Nanobody variants against a Cro/Cl family transcriptional regulator

The target is a Cro/Cl family transcriptional regulator from Betaproteobacteria, possibly a single domain of it: MQLKEYCAHERGRQRAIAEKIGIAYAYMNQIVTGHRPIPIEYCASIELATDGEVTRQEMRPDDWHKIWPELAG

The starting nanobody, numbered sequentially along its chain, is: QVQLVESGGGLAQAGGSLRLSCAASGRTDIILLMAWFRQPPGKEREFVAAGATLFDTTYYADSVKGRFTISRDNAKNTVYLQMNSLKPEDTAVYYCAASYTGRPYRSSNYHYWGQGTQVTVSS

Predicted structure:
């Protein structure tokens, strides 16, 4: 599932992720809505915070294979 | 590339306690979840508990909530299962499992498995 879609399913999801991974709500909102690539350093934490509903492959579709080759196997 | 070794199984009386340990070695940096599953005699393997490696988030099967506690020692790459108020129905082979995904409940989500440790609870 895409991160934007996940956050839209229920009110408060975006804030809960931001709090769990330790970033400002405004920055989380830029990640969710935005034109910025999801930073590599947060991808694993976001996947866990969503109980695996949003995967690192879905957050970084163009380069996940280079970043996390273990996920290809 | 990840090896898991369980220990701490054995015989307990009903109402008693046991503490299982699972030591992880190898490429442990890729692991997002560590979990315990169990296989009762003549039954399918079932989920017991899981813990995230990046957070204090934990997950429990309803049958063990309030009795079992999963915890982790990051310095030792070890996860523990504290089993209190043991019942005869807790008798099973307990398996440590590790996943490099964030999906906690299904055994198919887990990529590395230990050999299992027997827990037997007598009345």
């Amino acid at each position: 599932m895409q991160l934007k879609e996940y956050c839209a399913h229920e009110r408060g999801r975006q804030r809960a992720i931001a709090e769990k991974i330790g970033i400002a709500y405004a920055y989380m909102n830029q990640i969710v809505t935005g034109h910025r690539p999801i930073p590599i350093e947060y991808c694993a934490s976001i996947e866990l915070a969503t109980d695996g509903e949003v995967t690192r492959q879905e957050m970084r579709p163009d380069d996940w294979h280079k970043i996390w080759p273990e996920l290809a196997g | 590339q990840v090896q898991l070794v369980e220990s701490g199984g054995g015989l307990a009386q009903a109402g008693g306690s046991l503490r299982l340990s699972c030591a992880a070695s190898g490429r442990t940096d890729i692991i997002l979840l560590m979990a315990w599953f169990r296989q009762p005699p003549g039954k399918e393997r079932e989920f017991v508990a899981a813990g995230a490696t990046l957070f204090d988030t934990t997950y429990y099967a309803d049958s063990v909530k309030g009795r079992f506690t999963i915890s982790r020692d990051n310095a030792k790459n070890t996860v523990y299962l504290q089993m209190n108020s043991l019942k005869p129905e807790d008798t099973a082979v307990y398996y440590c499992a590790a996943s490099y995904t964030g999906r906690p409940y299904r055994s198919s989500n887990y990529h590395y498995w230990g050999q299992g440790t027997q827990v037997t609870v007598s009345s």

All structures and binding effects here are computed rather than measured, and they may be mistaken.

The first mutant is R27I+G102E, compared with the starting nanobody as the reference. R27 in CDR1 forms a salt bridge with the target's E70, and G102 in CDR3 hydrogen-bonds through its backbone to the target's E47 and G52. Predicted affinity falls sharply. The mutant cannot be placed reliably on the target, so its contacts are unknown. Isoleucine cannot keep the salt bridge, and glutamate brings a negative charge close to the acidic E47, so either change could be responsible.

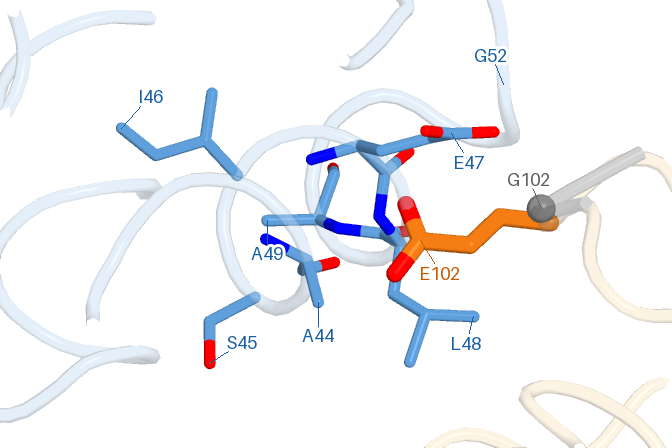
G102E is overlaid on the reference pose near target E47, L48 and G52, with the old side chain gray, the new one orange and target residues blue. In every panel, a dashed line is a polar contact in that particular model; the text goes by what most predictions agree on, which may be fewer bonds.

I30K+L33Y changes a pair of hydrophobic CDR1 residues: I30 rests against the target's E70, and L33 against its L48. The result is a predicted loss, with no dependable model of the complex. Lysine might have paired with E70, but any such benefit is not enough. A bulky tyrosine may fit poorly beside L48, though the two effects cannot be separated.

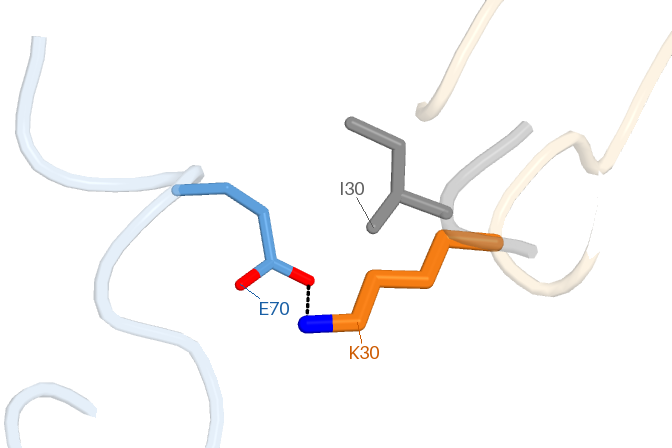
I30K is shown with target E70.

In L32W+Y59N, the CDR1 leucine being replaced lies against A44 and L48 on a target helix, and the CDR2 tyrosine hydrogen-bonds to D51 in a target loop. This mutant is far inferior by the score, and its binding mode is unresolved. Tryptophan may be too large for the leucine's place, while asparagine is probably too short to reach D51 as tyrosine does.

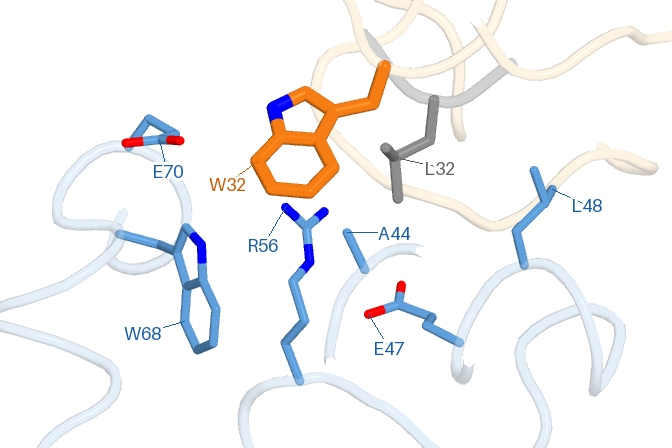
L32W is shown among target A44, E47, L48 and R56.

R27H+Y59A replaces the binder's salt-bridge partner for target E70 and its hydrogen-bond donor to target D51. The pair is expected to reduce affinity, and no trustworthy pose emerges. Histidine is shorter than arginine and mostly uncharged, and alanine has no hydroxyl, so both links to these acidic residues are probably weakened or gone.

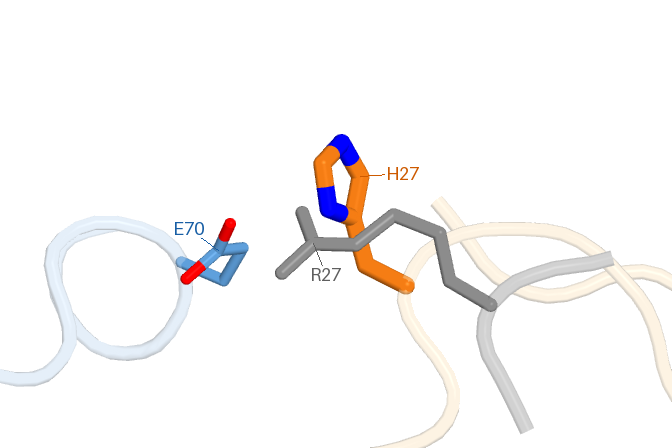
R27H is shown with target E70.

T101P+R103M alters CDR3. T101 only grazes the target's E47 and R56, whereas R103 lies against the target's G52 and hydrogen-bonds to its backbone. A large loss is predicted, and the nanobody's position on the target becomes uncertain. Methionine keeps much of arginine's length but lacks its charge and hydrogen-bond donors. Proline could also distort the loop between Y100 and G102, both of which engage the target through their backbones.

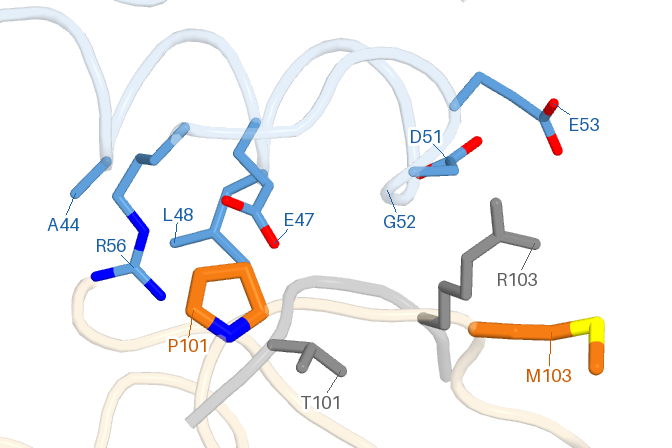
T101P and R103M are overlaid on the reference pose near target E47, G52, E53 and R56.

L32Y+R103K changes the leucine that touches target A44 and L48 and the arginine that bonds to the backbone of target G52. Predicted affinity is essentially unchanged, and the reference stays. Y32 keeps the leucine's contacts and also reaches the target's R56, touching it and forming a hydrogen bond. K103 still lies against G52 but loses the bond to its backbone. A gain at one site may offset a loss at the other, or both changes may simply be mild.

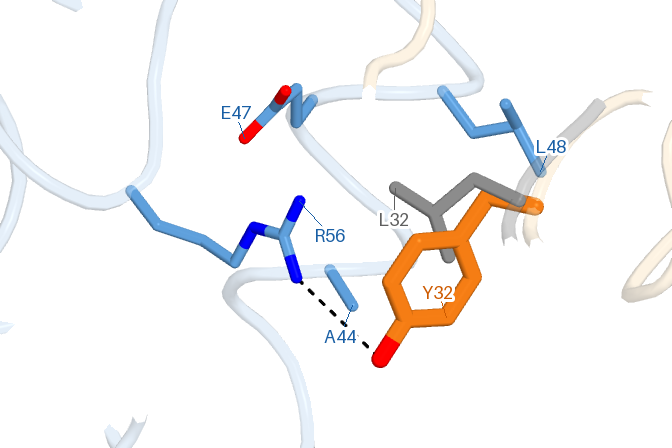
L32Y is shown with target A44, E47, L48 and R56.

Next comes F55L+G102F. F55 in CDR2 covers a helical patch of the target made of K20, I21, S45, L48 and A49, and G102 makes the backbone bonds to target E47 and G52. The mutant is about level with the reference by the score and is not kept. L55 retains K20, L48 and A49 but no longer reaches I21 or S45. F102 trades the backbone bonds for side-chain contact with L48, D51 and G52.

The rest of the interface shifts as well. The binder's R27 gains a hydrogen bond to the backbone of target I67, and the I30 backbone gains one to target R56. Meanwhile binder L33 leaves L48, and T57 and Y59 lose their bonds to target K20 and D51. A large residue can evidently fit at 102, though apparently with some rearrangement.

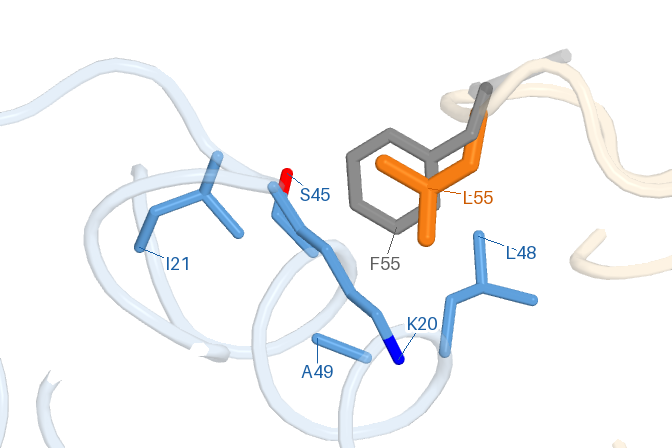
F55L is shown with target K20, I21, S45, L48 and A49.

R27I+L32F changes CDR1 at the salt bridge to target E70 and at the contact with target A44 and L48. It is computed to be strongly unfavorable and yields no reliable complex. Since tyrosine is tolerated at 32, ring size alone is an unlikely explanation. Phenylalanine lacks the hydroxyl that could bond to target R56, and R27I has now appeared in two heavy predicted losses, which makes it a suspect without isolating it.

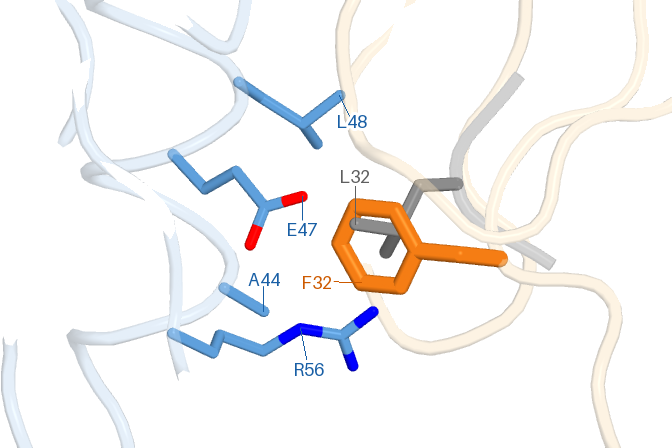
L32F is shown with target A44, E47, L48 and R56.

F55D+G102R puts charges in place of the ring covering the target's I21, L48 and A49 and the glycine bonded to its E47 and G52. Predicted affinity drops steeply, and the pose is left undetermined. Burying aspartate against a largely nonpolar patch would be costly, even with target K20 nearby. Arginine might complement the acidic residues around position 102, but it does not rescue this pair.

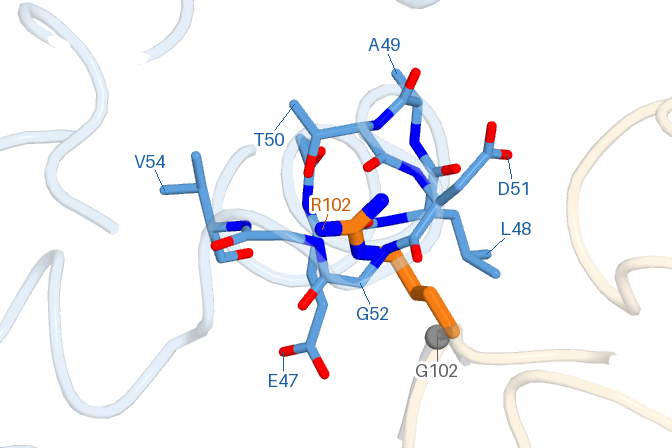
G102R is overlaid on the reference pose near target E47, D51, G52 and E53.

D29S+F55Y combines a change at a CDR1 aspartate that has no stable target contact with a hydroxyl added to the ring over target K20, I21, S45, L48 and A49. The mutant is inferior by the score, with no well-defined placement. The patch may have no room or partner for the hydroxyl, although D29S could also matter by altering the shape of CDR1.

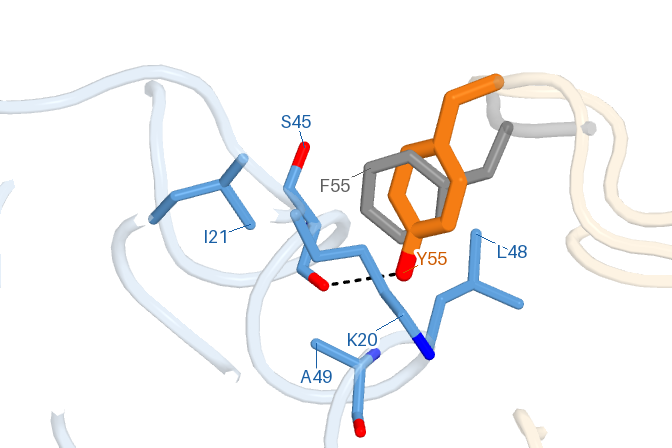
F55Y is shown with target K20, I21, S45, L48 and A49.

In A52W+R103H, the small CDR2 alanine being replaced touches the target's L48, and the arginine bonds to the backbone of its G52. These changes are expected to reduce affinity greatly. There is no credible pose to inspect, but tryptophan plausibly crowds L48, which several binder residues already surround. Histidine also lacks the reach and steady positive charge that arginine and lysine share.

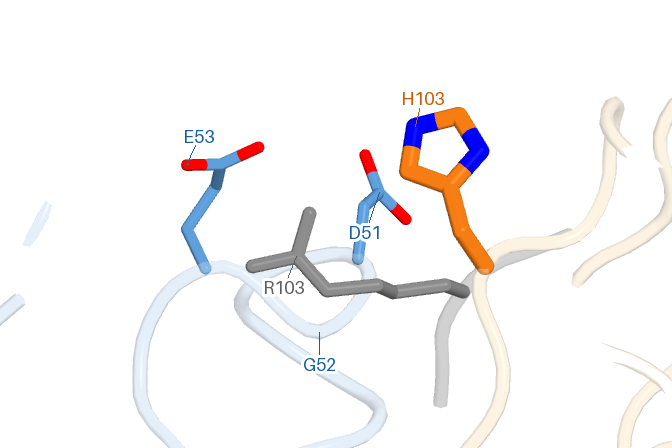
R103H is overlaid on the reference pose beside target D51, G52 and E53.

Y100G+G102I alters CDR3 at Y100, which touches target L71 and bonds through its backbone to target R56, and at G102, which bonds to target E47 and G52. The combination is computed to be unfavorable, and its contacts cannot be established. Glycine removes the ring that meets L71 and may loosen the loop. Isoleucine, branched close to the backbone, may be harder to accommodate at 102 than phenylalanine.

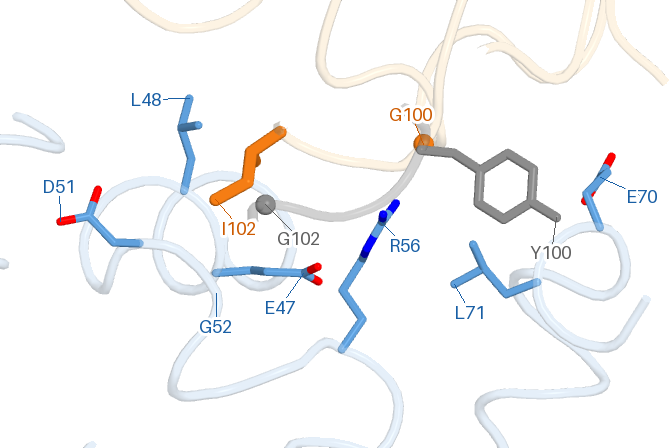
Y100G and G102I are shown with target E47, G52, R56 and L71.

M34V+L54R changes a CDR1 methionine with no lasting target contact and a CDR2 leucine that lies against target A44 and L48. Predicted affinity rises, and this mutant becomes the reference. R54 gives up A44 but stays against L48 and adds a hydrogen bond to the target's S45. Arginine's long nonpolar stem can plausibly stand in for leucine while its tip finds a polar partner. V34 makes no steady contact either, but it could act indirectly, so the credit cannot be assigned.

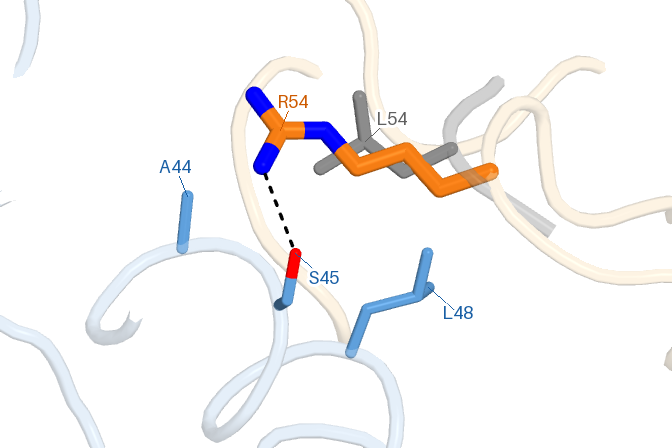
L54R is shown with target A44, S45 and L48.

A52S+F55I, made on this new reference, changes the alanine touching target L48 and the phenylalanine spanning target K20, I21, S45, L48 and A49. The outcome is a large predicted gain, and both changes are carried forward into the reference. S52 still touches L48, and I55 covers the whole patch, including the I21 and S45 that leucine missed. The binder's P104 now meets target D51, while R54 loses its bond to S45. The compact, branched isoleucine may let the nanobody seat more closely, but these modest contact differences do not explain the size of the gain or show which change drives it.

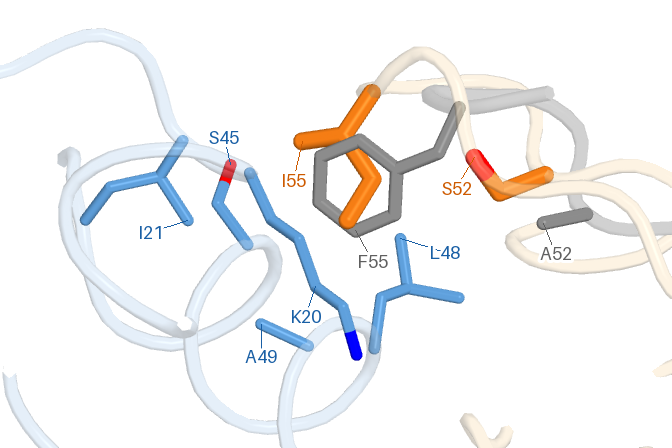
A52S and F55I are shown with target K20, I21, S45, L48 and A49.

I30R+R54V replaces the isoleucine resting on target E70 and the arginine lying against target L48. It proves far inferior by the score and is not kept. R30 stays against E70, forms a salt bridge with it and hydrogen-bonds to the backbone of target I67, while V54 still touches L48. Elsewhere, the binder's Y100 moves from target L71 to E70, and Y59 no longer rests against target D51. Those shifts, or the shorter side chain at 54, may outweigh the new bonds, but the contacts give no clear explanation.

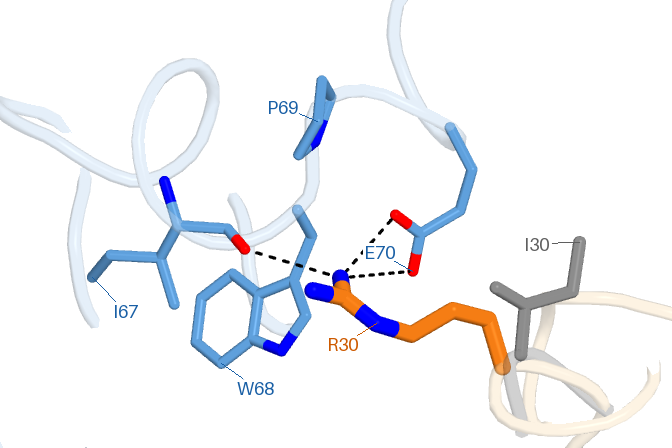
I30R is shown with target I67, W68, P69 and E70.

R54N+G102E changes the arginine against target L48 and the glycine whose backbone bonds to target E47 and G52. Predicted affinity falls a long way, with no reliable pose, and the reference stands. Asparagine offers little nonpolar surface to L48. G102E is again part of a large predicted loss, consistent with repulsion from the target's E47 and D51, though it is never tested alone.

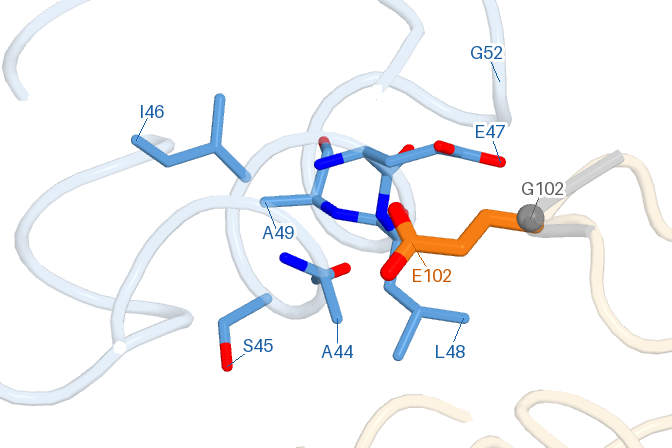
G102E is overlaid on the reference pose near target E47, L48, A49 and G52.

The best design overall is M34V+A52S+L54R+F55I, which is far superior to the starting nanobody by the score and has a confidently modelled interface: QVQLVESGGGLAQAGGSLRLSCAASGRTDIILLVAWFRQPPGKEREFVAAGSTRIDTTYYADSVKGRFTISRDNAKNTVYLQMNSLKPEDTAVYYCAASYTGRPYRSSNYHYWGQGTQVTVSS

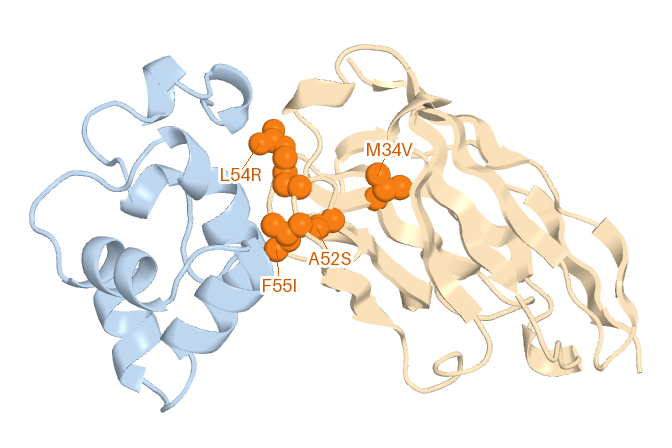
The final complex is shown with the target pale blue, the binder pale orange and the side chains that differ from the start as orange spheres.

The predictions favor a binder that closely surrounds the target's L48, here using L32, L33, S52, R54 and I55. Position 55 suits a nonpolar side chain that also covers target K20, I21, S45 and A49, with isoleucine in the best design. Position 52 appears to need a small residue, 54 a long nonpolar stem such as arginine's, and 32 leucine or tyrosine.

Around the target's acidic loop, the models favor Y59 bonded to D51 and the L48 backbone, P104 against D51, and a long cationic residue at 103, where arginine bonds to G52 and pairs with E53 in the final design. The backbones of G102 and Y100 engage target E47, G52 and R56, while Y100 and I30 cover target L71 and E70. R27 seems prudent to keep, although its salt bridge is absent from the final interface.

The predictions argue against acidic residues at 55 or 102, tyrosine at 55, tryptophan at 32 or 52, short side chains at 54, 59 or 100, and assuming that an added salt bridge to E70 will help. Because every mutant combines two changes, these preferences remain inferences.